# Antibody Fv replacements against a bacterial Nudix hydrolase domain-containing protein

Target, a bacterial Nudix hydrolase domain-containing protein: MKEASLSIVEDVENGRYLMIRNHRGINKGCLNFPGGKKEPGEDMRACVIRETFEETGITVKNPVEVGYIEFPTMDFYVHVFKSTEFSGKLTPRAEEVDVFWQDKNAVPYDRMRAADKDFLPLILSGRYVKRRYFYTSDFQVERIEDIDD

Starting Fv, numbered sequentially along each chain: VH: EVQLQESGPSLVKPSQTLSLTCSVTGDSITNNIWSWIRKFPGNKLEYMGYIFNEEYANYHPSLKSRISITRDTSKNQYYLQLNSVTTEDTATYYCASRSLRVWGAGTTVTVSS VL: DIVLTQSPATLSVTPGDSVSLSCRASQSIDGKLHWYQQKSHESPRLLIKYADELESGIPSRFSGSGSGTDFTLSINSVETEDFGMYFCQQSSDGPYTFGGGTKLEIK

Folding the sequences together gives this model.
């Protein structure tokens, strides 16, 4: 099972989140937060910092893990991080995405994957979320499970 | 325009350490992630690893025990160090951006007694 | 590691011929497949990114196609400057990997 990161970058002063729009691949046309797969030899903190920089040009500082999401039918799991300290200019470095700042009060869940509209509002309200989502092949959520520890 | 140039020895003896320098011009080294690639005789390419920042470099698993990639932001350079070389490390070594859009000219290193 | 298998290993053609080079991935790579040309005594040059995007400054006789595991580089009407090595490379998973190359040579 592959590990991936999801990076929630909040510009607190201006009330906005860093987001991407995918141009390619299985996520084409979807809006998302930055993120990507862990590489051999990385820990998840390094992964989220690297992926955020590669996709957006933004260097996050002190990312805090705020959620853990499993996708069993997609054979991967996601560590969700949040950062409120960052530097750099918004500079798309990966040509498969556009980057933009999104008003935090208008997150466009209808243009994101189905599971995101369940776990992201919880995480953004301050809750640590540990859940499992069973996607169908067309990315609809068939079942949700809380992950007990 | 970003340009990369490798420098270092062309001949290294077995068991020694291979040390190469990549000089970057046209951009600050802190504005990208930088990599080393090598091409063996027979045209096989290997992505050796990259440097993200002073806290992180990432390496091909087969090289992890003997490779080090570092950078010096004041000189706008980054470096490859490969310990305990054998004749199997004979290759042309390239520096490149992590996306592999920008490449150096390459430097051929022969490992021979 | 994701293995990329290029075929054929060598392709002998006459200038003016049109050719296709194959790259097959050991698992789906979500279109994150890139093509490079390397001429003798030169560094690799990016031709095609993300399976089908022509890099700026590359002649339009080059094109790419494919998705999932099967990818093709096409050269319409080969010119004498096109002879050399062609490599595919995936950026879907670390470590990034290259195909074994296809040598395009004059017949």
């Amino acid at each position: 099972m592959k590990e991936a990161s999801l990076s929630i970058v909040e510009d607190v002063e201006n009330g906005r989140y860093l987001m991407i729009r995918n141009h390619r691949g299985i996520n084409k046309g979807c809006l998302n937060f930055p993120g990507g797969k862990k590489e051999p030899g990385e820990d998840m903190r390094a992964c989220v910092i690297r992926e955020t920089f590669e996709e957006t040009g933004i260097t996050v500082k002190n990312p805090v893990e705020v959620g853990y999401i499993e996708f069993p039918t997609m054979d991967f799991y996601v560590h969700v991080f949040k950062s409120t300290e960052f530097s750099g200019k918004l500079t798309p470095r990966a040509e498969e995405v556009d980057v933009f700042w999104q008003d935090k009060n208008a997150v466009p869940y209808d243009r994101m994957r189905a599971a995101d509209k369940d776990f992201l509002p919880l995480i953004l309200s301050g809750r640590y979320v540990k859940r499992r989502y069973f996607y169908t092949s067309d990315f609809q959520v068939e079942r949700i499970e809380d992950i007990d520890d | 325009e970003v340009q990369l140039q490798e420098s270092g020895p062309s001949l290294v003896k077995p068991s020694q350490t291979l040390s190469l320098t990549c000089s970057v011009t046209g951009d600050s080294i802190t504005n990208n992630i930088w990599s080393w690639i090598r091409k063996f005789p027979g045209n096989k390419l290997e992505y050796m690893g990259y440097i993200f920042n002073e806290e992180y470099a990432n390496y091909h698993p087969s090289l992890k025990s003997r490779i080090s990639i570092t950078r010096d932001t004041s000189k706008n350079q980054y470096y490859l160090q490969l310990n305990s070389v054998t004749t199997e490390d004979t290759a042309t070594y390239y520096c490149a951006s992590r996306s592999l859009r920008v490449w150096g000219a390459g430097t051929t290193v022969t490992v021979s007694s | 590691d994701i293995v990329l298998t290029q075929s054929p290993a060598t392709l002998s053609v006459t200038p003016g011929d049109s050719v296709s080079l194959s790259c097959r991935a050991s698992q789906s790579i979500d279109g994150k497949l890139h093509w490079y040309q390397q001429k003798s005594h030169e560094s690799p040059r990016l031709l095609i990114k993300y399976a089908d995007e022509l890099e700026s400054g590359i002649p339009s006789r080059f094109s790419g196609s494919g998705s999932g595991t099967d990818f093709t580089l096409s050269i319409n009407s080969v010119e004498t400057e096109d002879f050399g090595m062609y490599f595919c490379q995936q950026s879907s998973d670390g470590p990034y990997t290259f195909g074994g190359g296809t040598k395009l040579e004059i017949k």

All structures and outcomes here are computed predictions, not laboratory measurements.

## Round 1: VH Y56W, VL D30K

The replacements were Y to W at VH position 56 and D to K at VL position 30. Y56 had rested against target A46, and D30 had hydrogen-bonded to the backbone of target I26. Compared with the starting design, the pair was predicted to reduce affinity sharply. No reliable complex emerged, leaving added bulk and charge reversal as possible causes.

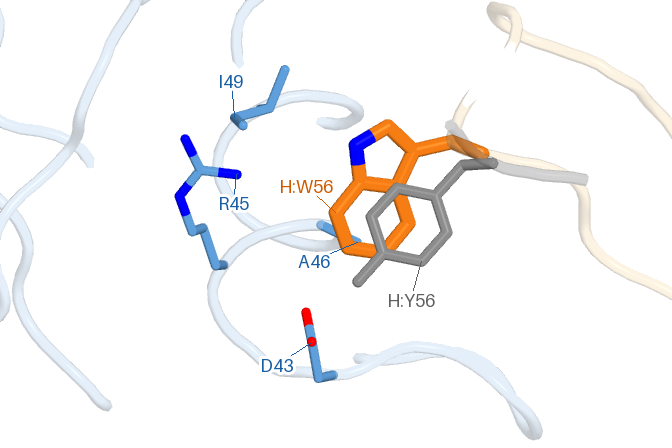
VH Y56W overlaid on the earlier pose near target R45, A46 and I49, with the old side chain gray, the new one orange and target residues blue. In every panel, a dashed line is a polar contact in that particular model; the description keeps to bonds found in a majority of the models.

## Round 2: VL D52F, VL E53Y

In CDR-L2, D became F at position 52 and E became Y at position 53. Both acids had formed salt bridges with target R24, but E53 also lay near target E95. The pair appeared to boost predicted binding and became the current lead. F52 found no stable partner, while Y53 lay against target E95. Relief of charge repulsion may have contributed, although VL K49 lost its bridge to E95.

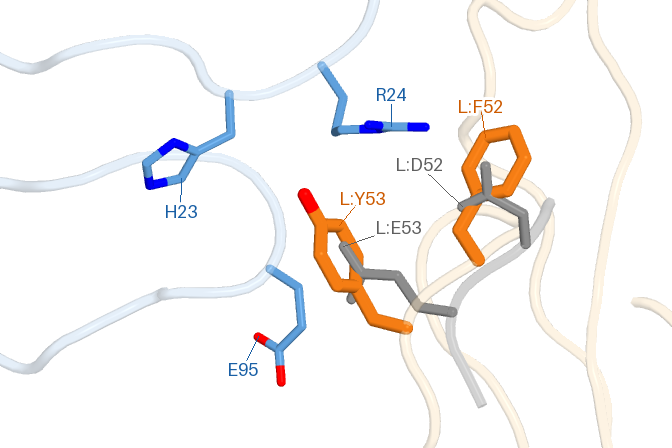
VL D52F and E53Y beside target R24 and E95.

## Round 3: VH N32Q, VL Y53E

N was changed to Q at VH position 32, which grazed target F53, and Y to E at VL position 53, which contacted target E95. The change hurt predicted binding severely. The complex could not be placed reliably, but renewed repulsion from E95 was a plausible contributor.

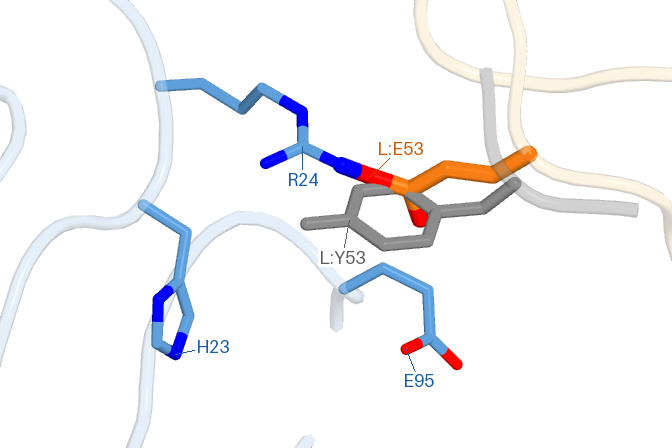
VL Y53E near target R24 and E95.

## Round 4: VH I33L, VH F52V

This variant carried I to L at VH position 33 and F to V at VH position 52. I33 had packed against target helix residues F53 and E54, and F52 against I49, R50 and F53. It was likely a far poorer binder than the current lead. Docking was uncertain; both new residues were hydrophobic, so shape probably mattered.

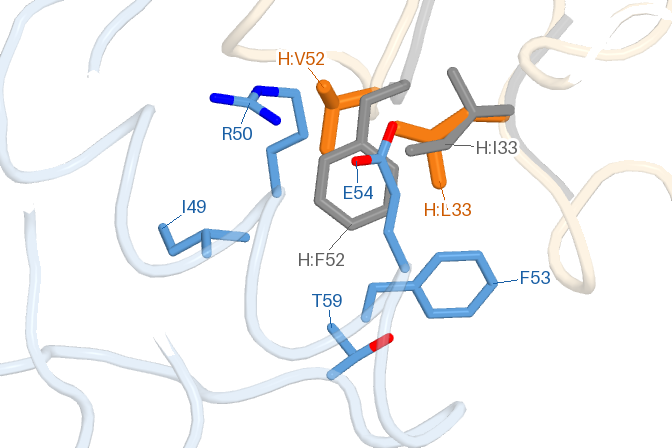
VH I33L and F52V facing target I49, R50, F53 and E54.

## Round 5: VL D30N, VL S92R, VL G94Y

VL received D to N at position 30, S to R at position 92 and G to Y at position 94. D30 had contacted target G25 and I26, S92 had hydrogen-bonded to target K37, and G94 had skimmed target E39 and P40. Together they were predicted to lower affinity greatly. No dependable pose resulted, though arginine beside K37 could have been repulsive.

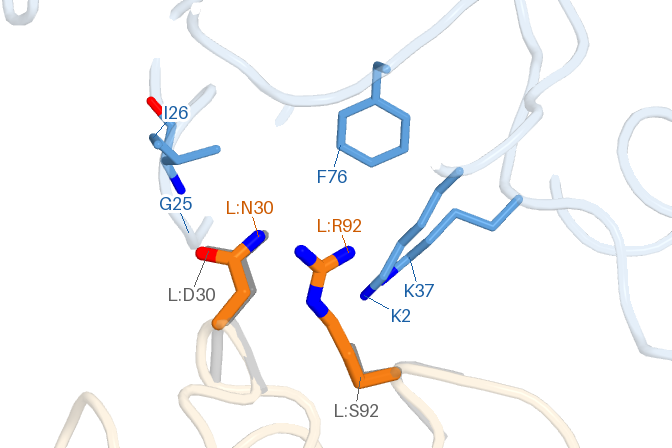
VL D30N and S92R overlaid on the earlier pose near target G25, I26 and K37.

## Round 6: VL Y50S, VL G94A

Y became S at VL position 50, and G became A at VL position 94. Y50 had covered target E95 and E96, hydrogen-bonding to the latter, whereas G94 made only marginal contact. The pair appeared to compromise modelled binding badly. The pose was unresolved; serine probably could not cover the same surface.

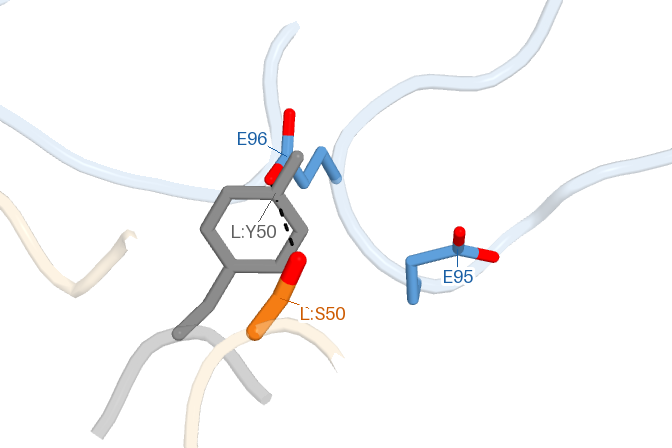
VL Y50S beside target E95 and E96.

## Round 7: VH F52Y, VL Y50N

The replacements were F to Y at VH position 52, on the target helix, and Y to N at VL position 50, against target E95 and E96. This change did heavy damage to predicted binding. Without a reliable structure, the added VH hydroxyl could not be separated from the lost VL ring.

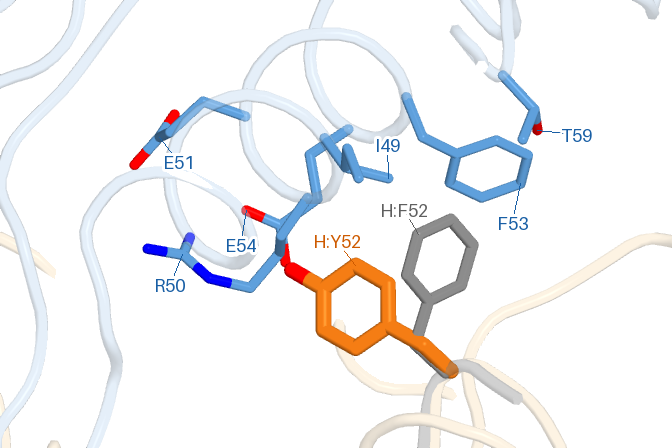
VH F52Y overlaid on the earlier pose near target I49, R50 and F53.

## Round 8: VH Y59F, VL G31D, VL F52D

Y became F at VH position 59, G became D at VL position 31, and F returned to D at VL position 52. Y59 had brushed target P40; the others had no stable contacts. The variant was likely a better binder and became the current lead, retaining VL Y53. D31 packed against target R24 and hydrogen-bonded to the G25 backbone, while D52 and VL K49 regained their bridges to target R24 and E95. F59 had no lasting contact, suggesting that the gain came from VL.

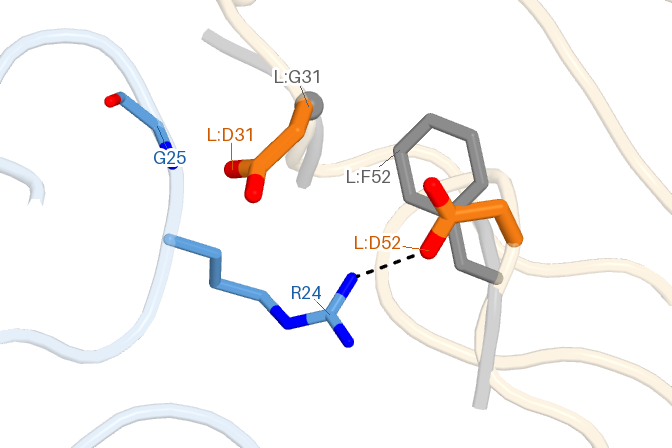
VL G31D and F52D beside target R24 and G25.

## Round 9: VH Y50L, VL K32T

Y was changed to L at VH position 50, and K to T at VL position 32. Y50 had packed against target E39 and R50 and hydrogen-bonded to both and to E42; K32 had bridged to target E96. The pair was predicted to weaken affinity markedly. No trustworthy complex formed, perhaps because a ring and a salt bridge were removed together.

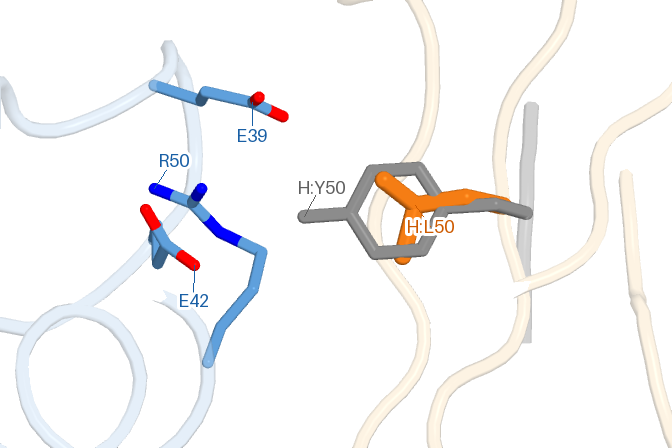
VH Y50L among target E39, E42 and R50.

## Round 10: VH F52L, VL Y53E, VL D93S

This round combined F to L at VH position 52, Y to E at VL position 53 and D to S at VL position 93. F52 had lain on the target helix, Y53 on target R24 and E95, and D93 had bridged to target K2 and K37. The set appeared to compromise predicted binding. L52 missed target F53, and S93 lost both bridges. E53 paired with target R24, but VL D52 no longer did, suggesting little net compensation.

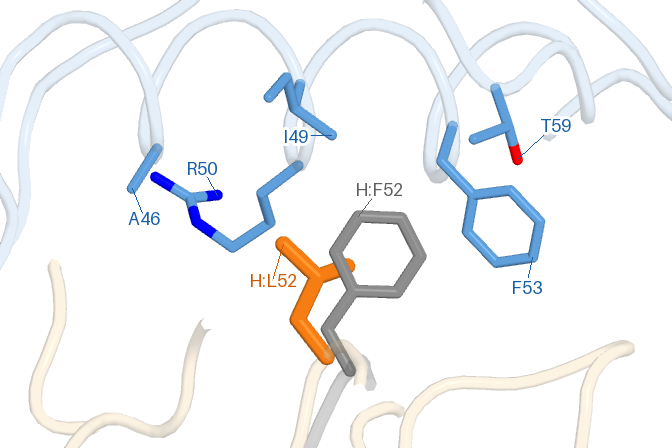
VH F52L near target I49, R50 and F53.

## Round 11: VH F52L, VL D30Y

F to L at VH position 52, against the target helix, was paired with D to Y at VL position 30, against target G25 and I26. The change hurt modelled binding. L52 reached target A46, I49 and R50 but again missed F53. Y30 only grazed target K37, and VL D31 traded its G25 hydrogen bond for an R24 salt bridge. Either site could have caused the decline.

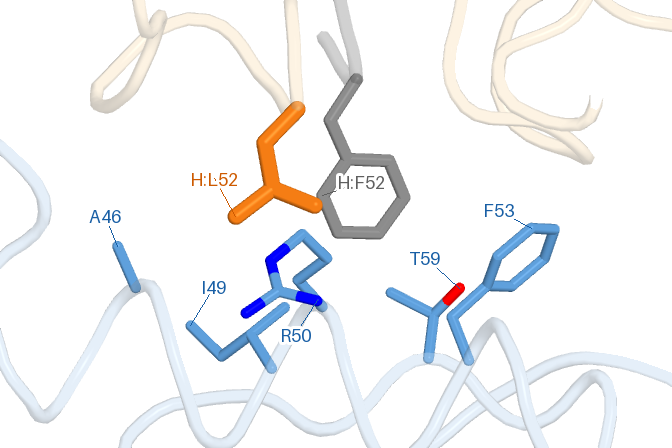
VH F52L alongside target A46, I49, R50 and F53.

## Round 12: VL D30S, VL D93S

D became S at VL positions 30 and 93, which had engaged the target I26 backbone and the target K2/K37 pair, respectively. The variant was likely a much weaker binder than the current lead. S30 kept only slight contact with G25 and I26, and S93 had no steady partner. Serine probably lacked the necessary reach and charge.

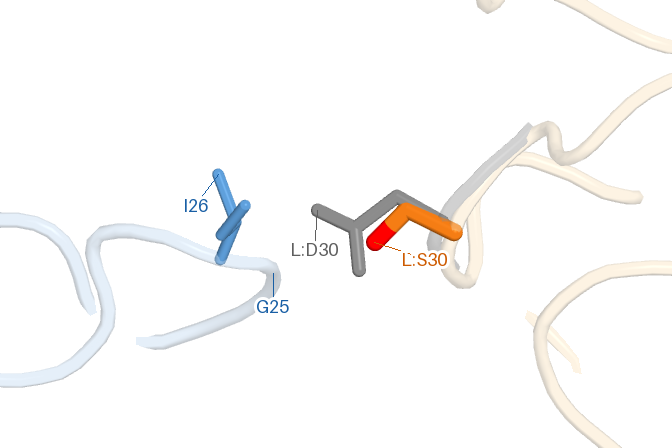
VL D30S beside target G25 and I26.

## Round 13: VL D31Q, VL D93W, VL G94R

VL received D to Q at position 31, D to W at position 93 and G to R at position 94. These sites had faced target R24/G25, K2/K37 and E39/P40, respectively. The set was predicted to reduce affinity substantially. Q31 kept the G25 hydrogen bond, and W93 lay against both lysines without salt bridges. R94 bridged to target E39 and E51 but approached R50, while VL K49 and P95 lost their contacts. The losses apparently outweighed the new bridges.

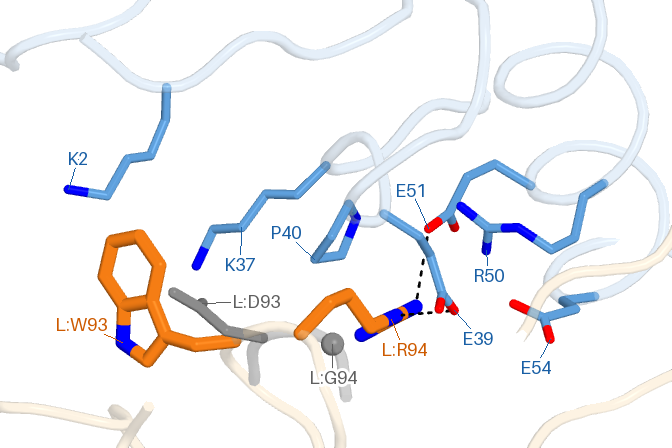
VL D93W and G94R near target K2, K37, E39, R50 and E51.

## Round 14: VH N32Q, VH Y50F

N became Q at VH position 32, at the edge of target F53. Y became F at VH position 50, removing the hydroxyl from the residue hydrogen-bonded to target E39, E42 and R50. The pair appeared to improve predicted binding and became the current lead. Q32 remained peripheral, F50 still packed against E39 and R50, and VH Y56 now hydrogen-bonded to E42, although VL K49 lost target E95. The ring seemed more important than its hydroxyl, but neither replacement was tested alone.

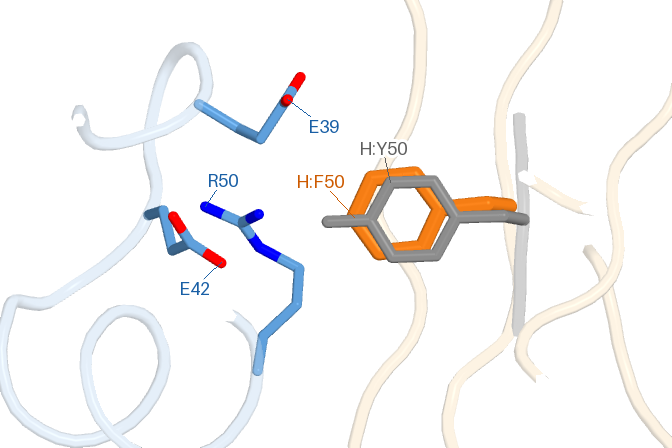
VH Y50F among target E39, E42 and R50.

## Round 15: VH T30Q, VH N58Q, VL G94A

The replacements were T to Q at VH position 30, N to Q at VH position 58 and G to A at VL position 94. N58 had hydrogen-bonded to the target P40 backbone; the others made only glancing contacts. The change greatly hurt predicted binding. The pose was unreliable, but the longer amide or the loss of glycine's flexibility may have contributed.

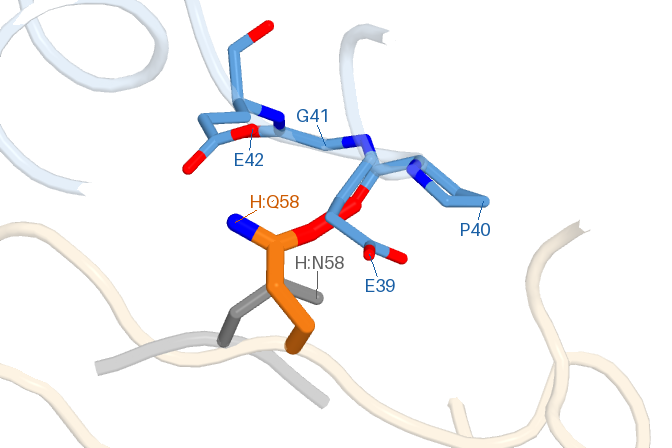
VH N58Q near target E39, P40 and E42.

## Round 16: VH I33A, VH F50Q, VL D52E

I became A at VH position 33, F became Q at VH position 50, and D became E at VL position 52. I33 had contacted target R50, F53 and E54, F50 had contacted E39 and R50, and D52 had bridged to R24. The variant was likely a far poorer binder. No credible complex emerged, possibly because packing around target R50 was removed.

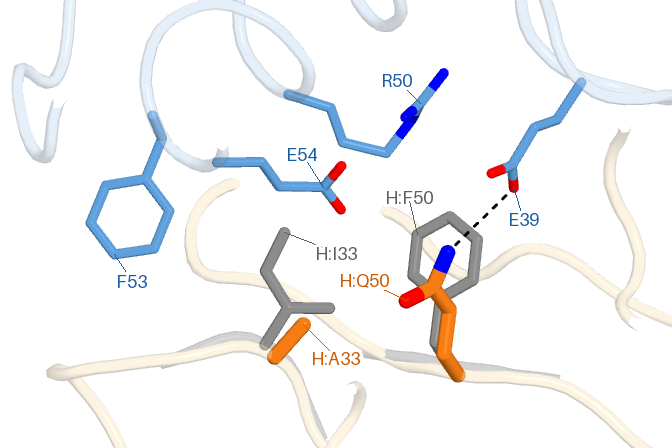
VH I33A and F50Q facing target E39, R50, F53 and E54.

## Round 17: VH Q32N, VH F52I, VL Y53K

Q returned to N at VH position 32, F became I at VH position 52, and Y became K at VL position 53. The VH residues had faced the target helix, and Y53 had covered target R24 and E95. The set was predicted to reduce affinity sharply. N32 stayed peripheral and K53 bridged to E95, but I52 missed target I49, VH I33 lost R50, and VL D31 lost packing against R24 and G25. The added charge pairing apparently could not offset this.

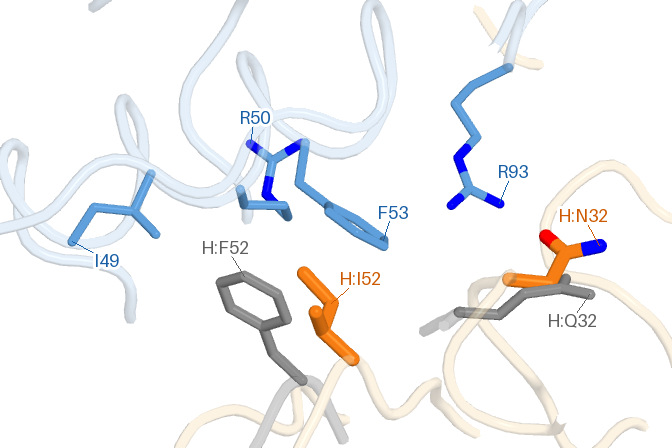
VH F52I and Q32N near target I49, R50, F53 and R93.

## Final design and target preferences

The round 14 design was best overall, with a confidently modelled interface and far better predicted binding than the start. It carried VH Q32, F50 and F59, and VL D31 and Y53.

Final sequence: VH: EVQLQESGPSLVKPSQTLSLTCSVTGDSITNQIWSWIRKFPGNKLEYMGFIFNEEYANFHPSLKSRISITRDTSKNQYYLQLNSVTTEDTATYYCASRSLRVWGAGTTVTVSS VL: DIVLTQSPATLSVTPGDSVSLSCRASQSIDDKLHWYQQKSHESPRLLIKYADYLESGIPSRFSGSGSGTDFTLSINSVETEDFGMYFCQQSSDGPYTFGGGTKLEIK

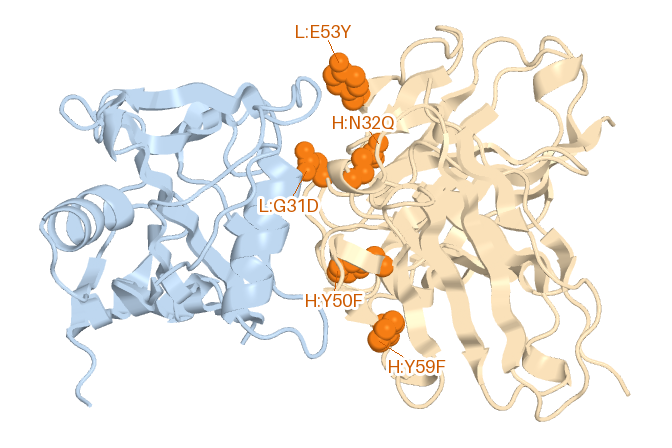
The final complex, with the target pale blue, the binder pale orange and side chains differing from the start as orange spheres.

The predictions favored close hydrophobic and aromatic packing along the target helix from A46 to E54, supplied by VH I33, F50, F52 and Y56. VH N58 provided a short amide for the target P40 backbone, and VL Y50 and Y53 provided rings against target R24, E95 and E96.

They also favored complementary charges. In VL, aspartates 30, 31 and 52 served the target R24–I26 loop, D93 paired with target K2 and K37, and K32 with E96. VH R98 and R101, never varied, bridged to target E39/E54 and E95.

Although replacements were always combined, the predictions argued against replacing VH F52 or VL G94, removing the ring at position 50 of either chain, giving up VL D30 or D93, or putting a charge at VL position 53.